# Side-chain substitutions in a nanobody designed against PulS

The target was the pullulanase secretion protein PulS from Enterobacterales.

Target sequence: MRGLMLLTAVVPLMLVGCQQATTPVTPLTQASQAHQIASLIAGTRYLKNQCAYPGLPADGQIELAAYKAADRRGWQLTSGVAERSEQLYQQLLHDATPQAIQCQEFRQLLQPFITTLPKA

Starting nanobody (VHH), numbered sequentially along the chain: EVQLVESGGGVVQPGGSLRLSCAASGFTFMDYTMSWVRQAPGKGPEWVSRINAALGVTYYADSVKGRFTISRDNSKNTLYLQMNSLRPEDTALYYCARWDDSSQRYDSSSQGTLVTVSS

The two are predicted to dock like this:
């Protein structure tokens, strides 16, 4: 019996542990998931504030529902989704697309999400 | 450095189809509203289509509605224009452009790819 066998097992594991890019995260996938959730929040806030869509709840309820939608998809969102949604919301306020067109499209696109929201 | 590089132009018969691509680099593509613009010989620029950064809402000039489709693939940093039922009046230099929300203008564009629709 050689104690080197135990040391050898430890050494390879430590080399693998040190070598591993321990989170070779696909930044594009994570960014895309965060962008989609932030877009749901921003678009729903746009419907509420700019399109006068009735019965939409406070922003916090919109955010919670969007995070639940991510959970149902198995997505683990990084921090910063709320900040990203505010940036996207500000972009929508200044988008060159006519407001009437944005309101029309968002009413259609966001219906599946809106039906999950509590009423104000 | 912001770069937009388009491809897919060429000569096509009336009623034909082409697909344009615009490869983006040097910026976070998914954060920007993008457009296609065309310029026919001897004329000024004409906006063709737009796709926004949030939710991908699309908007088209009346002259191309029902024939052209804008799309984007954020994982490939690429903007597309599918052009169907092409007409001689669609002959133009086509380029993609990035919308800048802060200045409310297009702040970057590609050099353009020529589309010629003729028999």
């Amino acid at each position: 019996m050689r104690g080197l066998m135990l040391l050898t097992a430890v050494v390879p594991l430590m080399l693998v542990g040190c070598q591993q890019a321990t989170t070779p995260v696909t930044p594009l996938t994570q960014a895309s998931q965060a962008h989609q959730i932030a877009s749901l929040i921003a678009g729903t806030r746009y419907l509420k504030n700019q399109c006068a869509y009735p019965g939409l709840p406070a922003d916090g309820q919109i955010e919670l529902a969007a995070y639940k939608a991510a959970d149902r998809r198995g997505w683990q969102l990084t921090s910063g989704v709320a900040e990203r949604s505010e940036q996207l919301y500000q972009q929508l306020l200044h988008d060159a697309t006519p407001q009437a067109i944005q309101c029309q499209e968002f009413r259609q696109l966001l219906q599946p999400f809106i039906t999950t929201l509590p009423k104000a | 450095e912001v770069q937009l590089v388009e491809s897919g132009g060429g000569v096509v018969q009336p009623g034909g189809s082409l697909r344009l691509s615009c490869a983006a680099s040097g910026f976070t593509f998914m954060d920007y509203t993008m457009s296609w613009v065309r310029q026919a010989p001897g004329k000024g620029p004409e906006w063709v289509s737009r796709i926004n950064a949030a939710l991908g809402v699309t908007y088209y000039a009346d002259s191309v509605k029902g024939r052209f489709t804008i799309s984007r693939d954020n994982s490939k940093n690429t903007l597309y224009l599918q052009m169907n039922s092409l007409r001689p009046e669609d002959t133009a230099l086509y380029y993609c452009a990035r919308w800048d929300d802060s200045s409310q203008r297009y702040d970057s564009s590609s050099q353009g790819t020529l589309v010629t629709v003729s028999s």

All structures and binding outcomes described here came from computational prediction, not from measurement.

## The surface around target Phe106 and Asp95

The first variant, Leu55Gly, had much lower predicted affinity than the starting design, which served as the reference. Leu55 had rested against target Ser39, Phe106 and Leu110, and with glycine no reliable binding pose emerged. Removing the side chain probably left this largely hydrophobic patch uncovered.

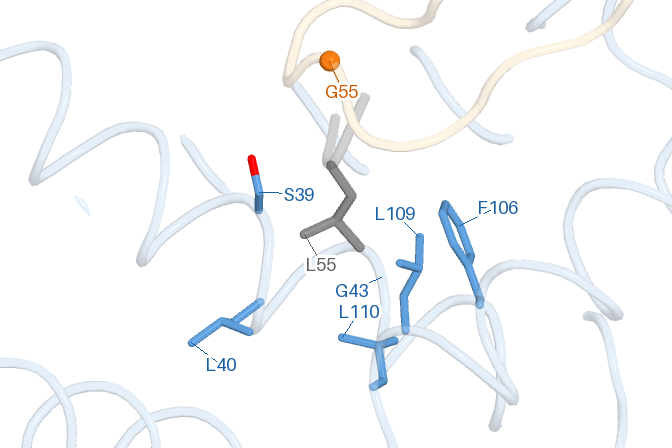
Leu55Gly overlaid on the reference pose near target Ser39, Phe106 and Leu110, with the old residue gray, the new one orange and the target blue. The close-ups each come from a single predicted structure, whose polar contacts are dashed; only those that persist from model to model count as bonds in the text.

Thr33Asn increased predicted affinity and became the reference. Threonine had hydrogen-bonded to target Asp95, whereas asparagine only grazed it and Gln91. Binder Asn52 took up a bond to Asp95 and Leu55 gained a backbone hydrogen bond to target Ser39, although binder Arg50 and Trp99 lost their packing on target Ala96. The benefit may therefore have been indirect.

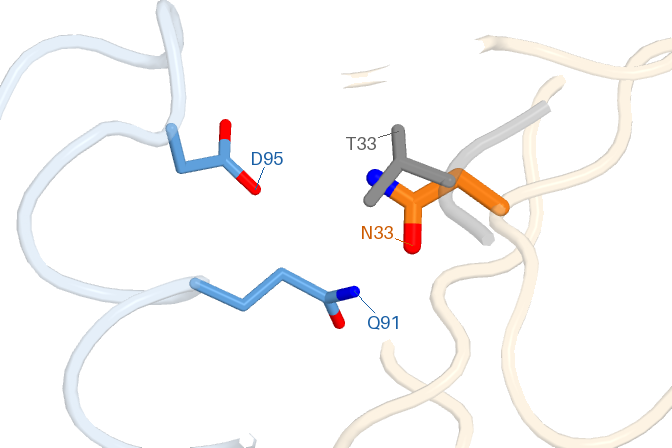
Thr33Asn beside target Gln91 and Asp95.

Asn52Ile + Leu55Asn was expected to be a far weaker binder and was dropped. In the reference, Asn52 bonded to target Asp95, while Leu55 lay among target Ser39, Leu40, Phe106, Leu109 and Leu110. The variant could not be placed with confidence. A polar amide plausibly suited the leucine's site poorly, though the two effects were not separated.

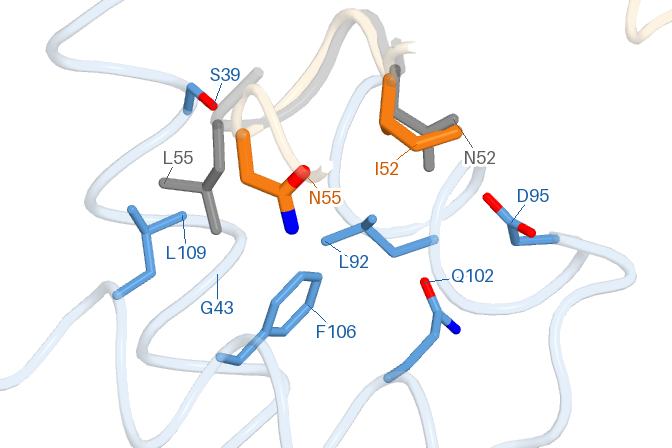
Asn52Ile + Leu55Asn overlaid on the reference pose near target Ser39, Asp95 and Phe106.

With Asp31Ser + Leu55His, predicted affinity again decreased sharply. No dependable complex was obtained. Serine lacked the charge for Asp31's salt bridge to target Arg84, and histidine substituted a polar ring for the aliphatic leucine. Either could have been responsible.

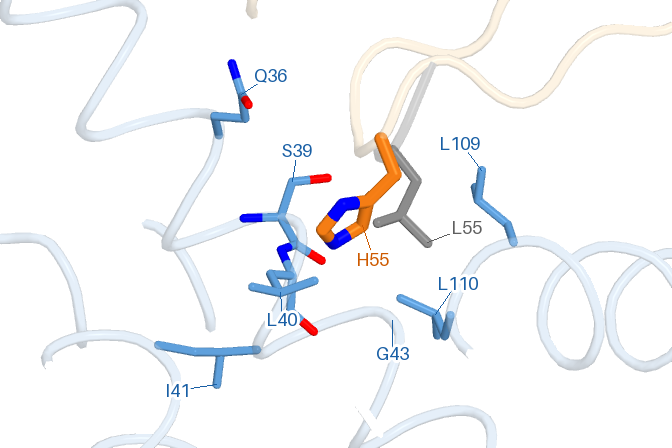
Leu55His overlaid on the reference pose among target Ser39, Leu40, Leu109 and Leu110.

## Contacts from target His35 to Thr97 and Phe106

Met30Gln + Asn33Ser decreased predicted affinity. Met30 had packed against target Ala31, Ser32 and His35 and made a backbone hydrogen bond to His35, but glutamine kept only the His35 packing. The pose shifted, and Ser33 replaced binder Asn52 as a hydrogen-bond partner of target Asp95. The lost methionine contacts may have outweighed gains elsewhere, such as binder Ala54 meeting target Leu88.

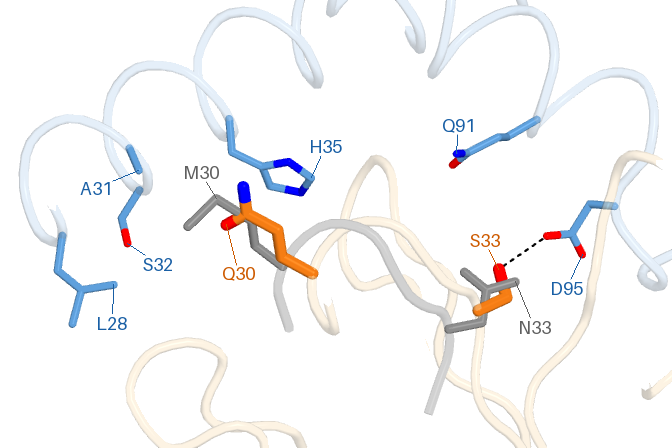
Met30Gln + Asn33Ser with target Ala31, Ser32, His35 and Asp95.

Asn52Ser + Leu55Gly was predicted to bind far more weakly. The modelled complex was too uncertain to interpret. Since glycine at position 55 had already been damaging alone, lost leucine packing seemed a sufficient explanation, and little could be learned about Ser52.

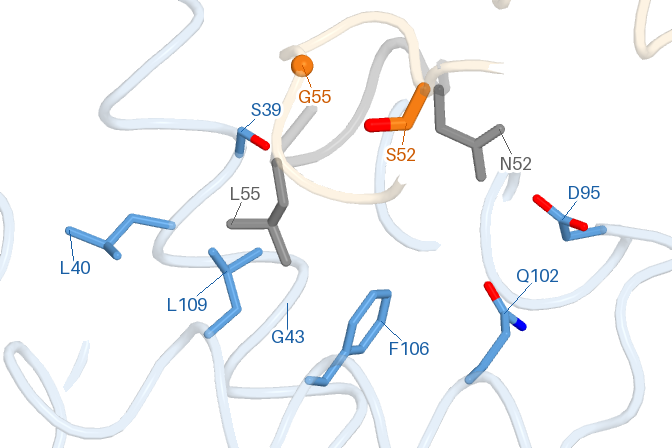
Asn52Ser + Leu55Gly overlaid on the reference pose near target Ser39, Asp95 and Phe106.

Met30His + Tyr59Thr lowered predicted affinity. His30 hydrogen-bonded to target His35 but gave up methionine's packing on target Ala31 and Ser32. Thr59 kept tyrosine's contact with target Thr97 and added Ile101, yet binder Arg50 lost its salt bridge to target Asp95 and its hydrogen bond to Thr97. The cost could have arisen at either site.

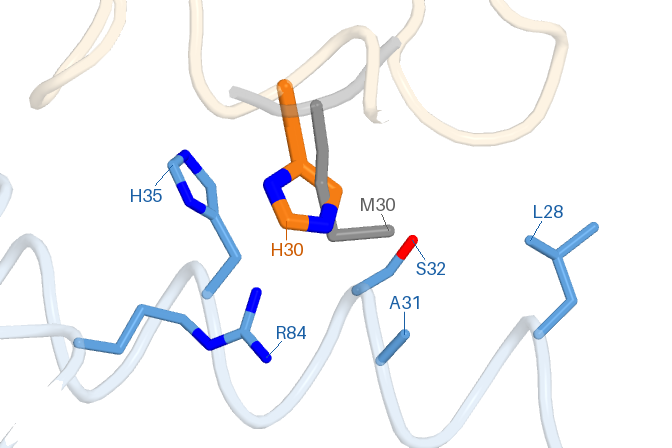
Met30His beside target Ala31, Ser32 and His35.

For Met30Thr + Gln104His, the decrease in predicted affinity was large. No credible pose was found. Gln104 had only brushed target His94, so the likelier cause was that a short, branched threonine could not reproduce Met30's packing, although neither substitution was tested alone.

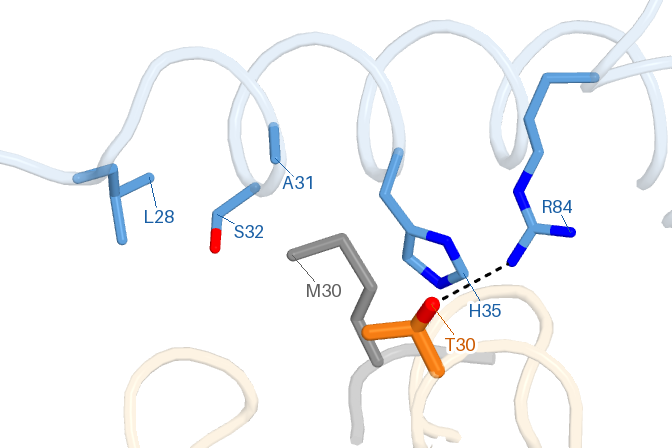
Met30Thr near target Ala31, Ser32 and His35.

Leu55Arg + Tyr59Asn was also expected to be a much weaker binder, leaving the Thr33Asn design as the reference. Its pose was unresolved. Arginine brought a charge to the nonpolar patch around target Phe106, probably a costly mismatch, and Asn59 removed the ring that had lain against target Thr97.

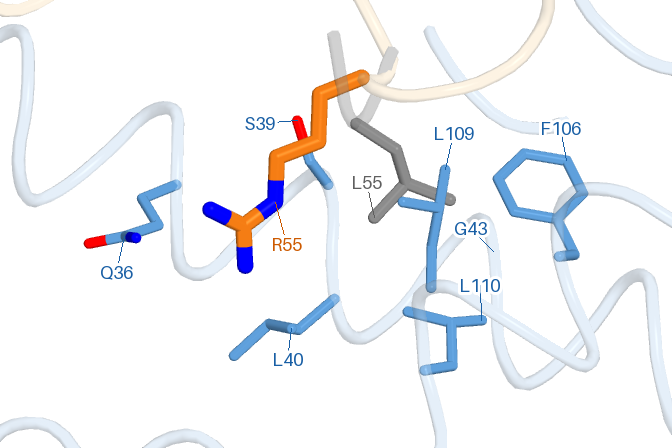
Leu55Arg among target Ser39, Leu40, Phe106 and Leu110.

## The helix end at target Gln91, His94 and Asp95

Asn33Ser + Asp101Ser raised predicted affinity, and both substitutions were carried forward. Ser33 formed the hydrogen bond to target Asp95 that asparagine had lacked, while binder Arg50 and Asn52 lost their bonds to that residue. Ser101 retained aspartate's contact with target Gln91 and added His94, whose backbone now bonded to binder Trp99. Because Ser33 had also appeared in a less favorable variant, removing the charge at position 101 may have mattered, but this was not isolated.

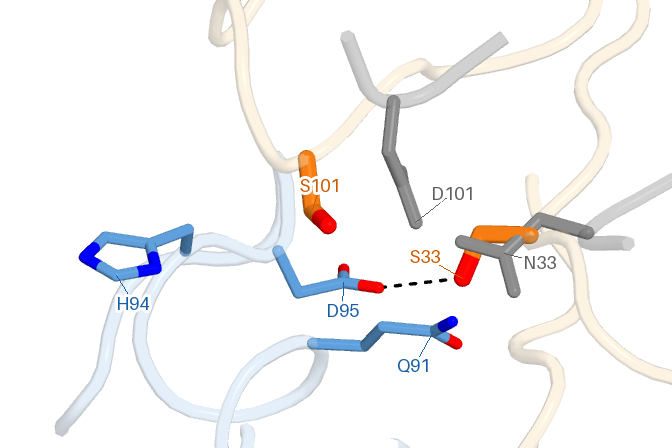
Asn33Ser + Asp101Ser facing target Gln91, His94 and Asp95.

Ser33Lys greatly decreased predicted affinity relative to this new reference. Lysine exchanged serine's hydrogen bond for a salt bridge with target Asp95, but binder Arg50, Tyr59 and Trp99 lost interactions with target Ala96, Glu105 and His94, respectively. The long side chain apparently disturbed its neighbors more than the charge pair could repay.

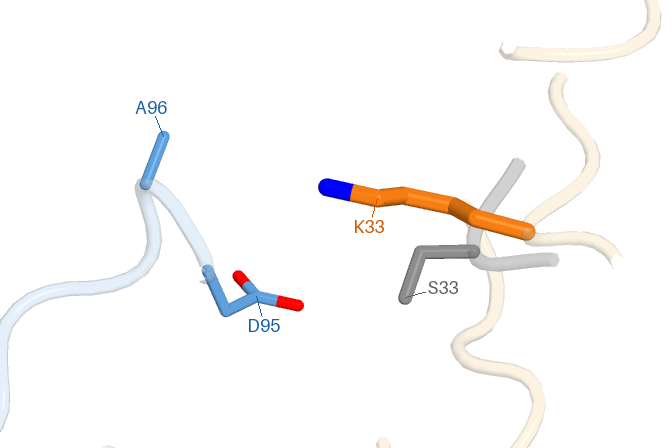
Ser33Lys beside target Asp95 and Ala96.

Gln104Thr left predicted affinity essentially unchanged and was not retained. Glutamine had packed against target His94, which threonine scarcely reached, suggesting that this contact contributed little.

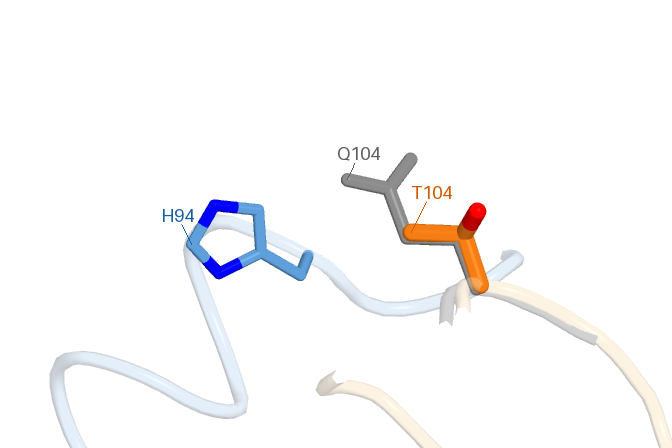
Gln104Thr next to target His94.

Ser101Arg was expected to be a weaker binder. Arginine stayed against target Gln91 but traded serine's contact with His94 for one with Gln90. A small, neutral residue seemed better suited to this face of the helix.

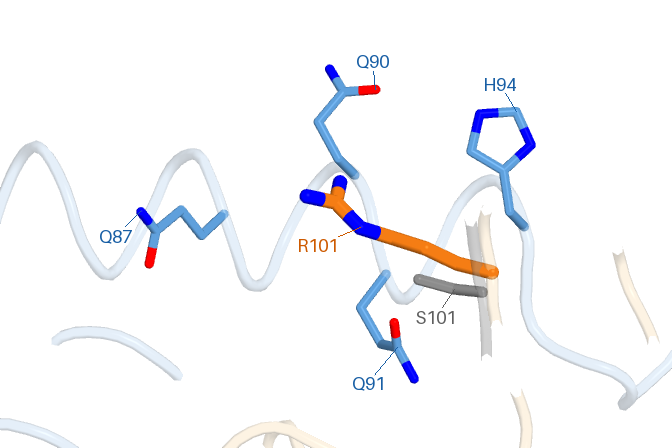
Ser101Arg with target Gln87, Gln90, Gln91 and His94.

Ala53Arg caused a steep fall in predicted affinity. Alanine had made only glancing contact with target His35, Ser39 and Gln91. Arginine packed against target Leu88 and Gln91, hydrogen-bonded to His35 and Gln91, and formed a salt bridge with Asp95, while binder Asp31 lost its backbone bond to Gln91. These contacts did not explain so large a decrease. Burying a bulky, charged group may have carried a cost of its own.

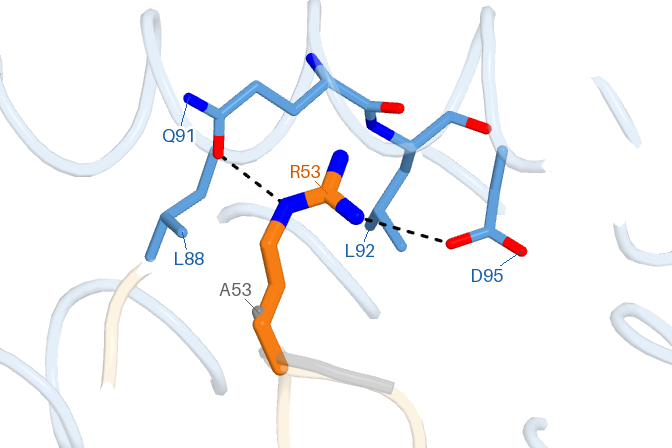
Ala53Arg among target Leu88, Gln91, Leu92 and Asp95.

Trp99Glu was predicted to be a stronger binder and became the reference. Tryptophan had bonded to the backbone of target His94 and packed against Asp95 and Ala96. Glutamate instead placed a negative charge near Asp95, which would ordinarily be unfavorable, so its own contacts did not account for the gain. Adjustments nearby may have helped: binder Ser33 switched its hydrogen bonding from Asp95 to target Gln91, and binder Met30 regained target Ser32.

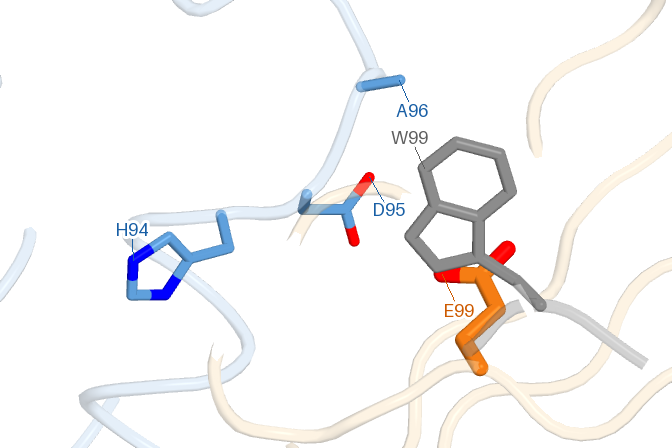
Trp99Glu near target His94, Asp95 and Ala96.

Predicted affinity increased with Asn52Val + Ser102Tyr, and the pair was kept. Valine gave up asparagine's hydrogen bond to target Gln102 and sat loosely beside it, near Leu92, Asp95 and Phe106. Where Ser102 had hardly reached target His94, tyrosine made a backbone hydrogen bond to it and packed against target Gln90. Binder Ala54 also gained contact with target Phe106, and binder Arg50 and Leu55 recovered hydrogen bonds to target Thr97 and Ser39. Either substitution, or both, could have supplied the benefit.

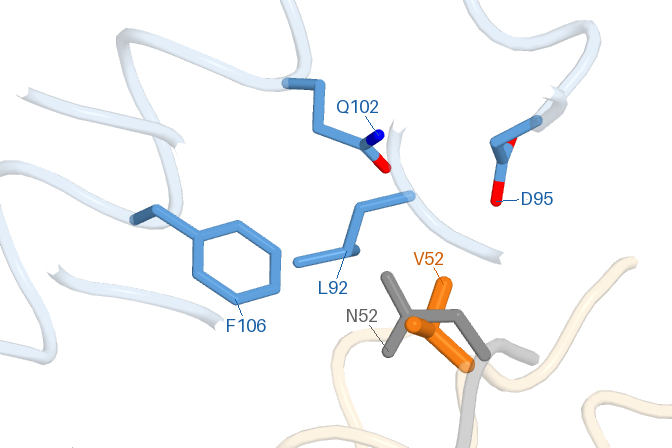
Asn52Val beside target Leu92, Asp95, Gln102 and Phe106.

## The flanks near target Arg84 and Ile101

Asp31Glu + Tyr102Val was expected to bind much more weakly than the updated reference. Glu31 preserved the salt bridge to target Arg84 and the backbone bond to Gln91, whereas Val102 lost tyrosine's packing on target Gln90 and its bond to His94. This pointed toward the missing ring, although the longer glutamate might have contributed to losses elsewhere, including binder Arg50's salt bridge to target Asp95.

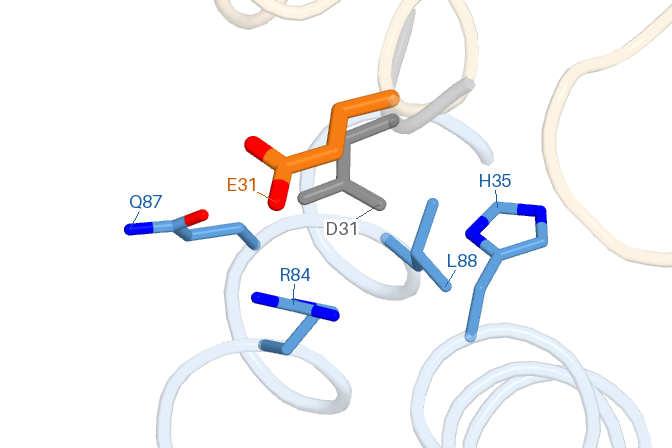
Asp31Glu with target His35, Arg84, Gln87 and Leu88.

Tyr59Trp decreased predicted affinity and was not adopted. Tyrosine had lain along target Thr97, Ile101, Gln102 and Glu105, hydrogen-bonding to Gln102. Tryptophan kept Thr97 and Ile101 and reached target Pro98, but lost the others. The larger ring probably fitted less well, and it lacked tyrosine's hydroxyl.

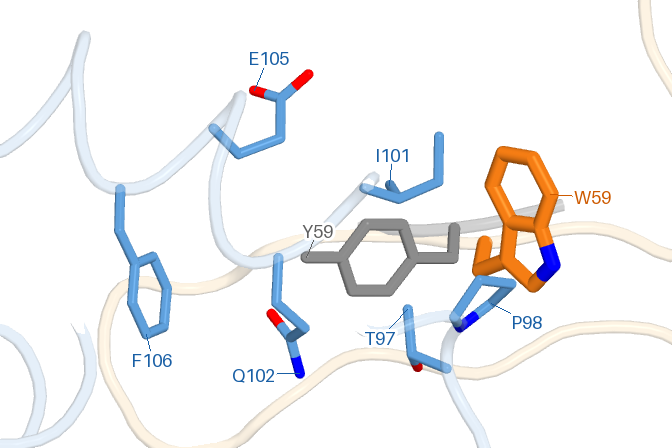
Tyr59Trp among target Thr97, Pro98, Ile101, Gln102 and Glu105.

## The interface as a whole

The best design differed from the start by Thr33Ser + Asn52Val + Trp99Glu + Asp101Ser + Ser102Tyr. Its predicted affinity was far higher, and its interface was modelled with confidence.

Final nanobody sequence: EVQLVESGGGVVQPGGSLRLSCAASGFTFMDYSMSWVRQAPGKGPEWVSRIVAALGVTYYADSVKGRFTISRDNSKNTLYLQMNSLRPEDTALYYCAREDSYSQRYDSSSQGTLVTVSS

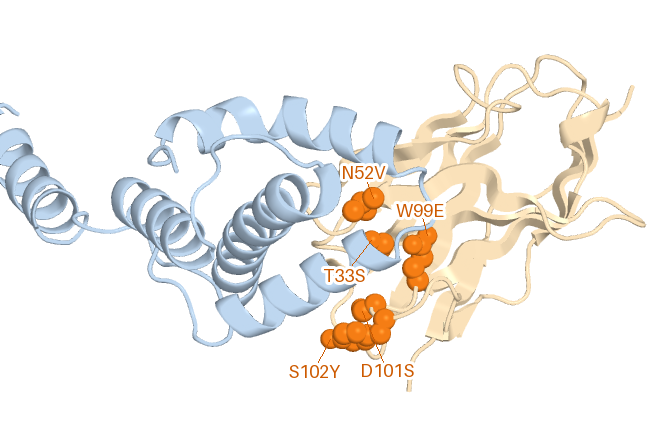
The final complex, with PulS pale blue, the nanobody pale orange and the side chains that differ from the start as orange spheres.

The predictions favored a hydrophobic anchor, with binder Leu55 against target Ser39, Phe106 and Leu110, supported by binder Ala54 and Val57. On the flanks, they favored methionine at position 30 along target Ala31, Ser32 and His35, aspartate at 31 paired with target Arg84, and tyrosine at 59 bonded to target Gln102.

Near target Gln91, the preference was for small residues: serine at binder positions 33 and 101, both ultimately hydrogen-bonded to it, and alanine at 53. Binder Arg50 supplied the salt bridge to target Asp95. Val52 and Tyr102 were favored as a pair, glutamate was preferred to tryptophan at 99 for unclear reasons, and position 104 tolerated threonine.

The predictions argued against glycine, polar or charged residues at 55, tryptophan at 59, and long, positively charged side chains at 33, 53 and 101, even where these added a salt bridge.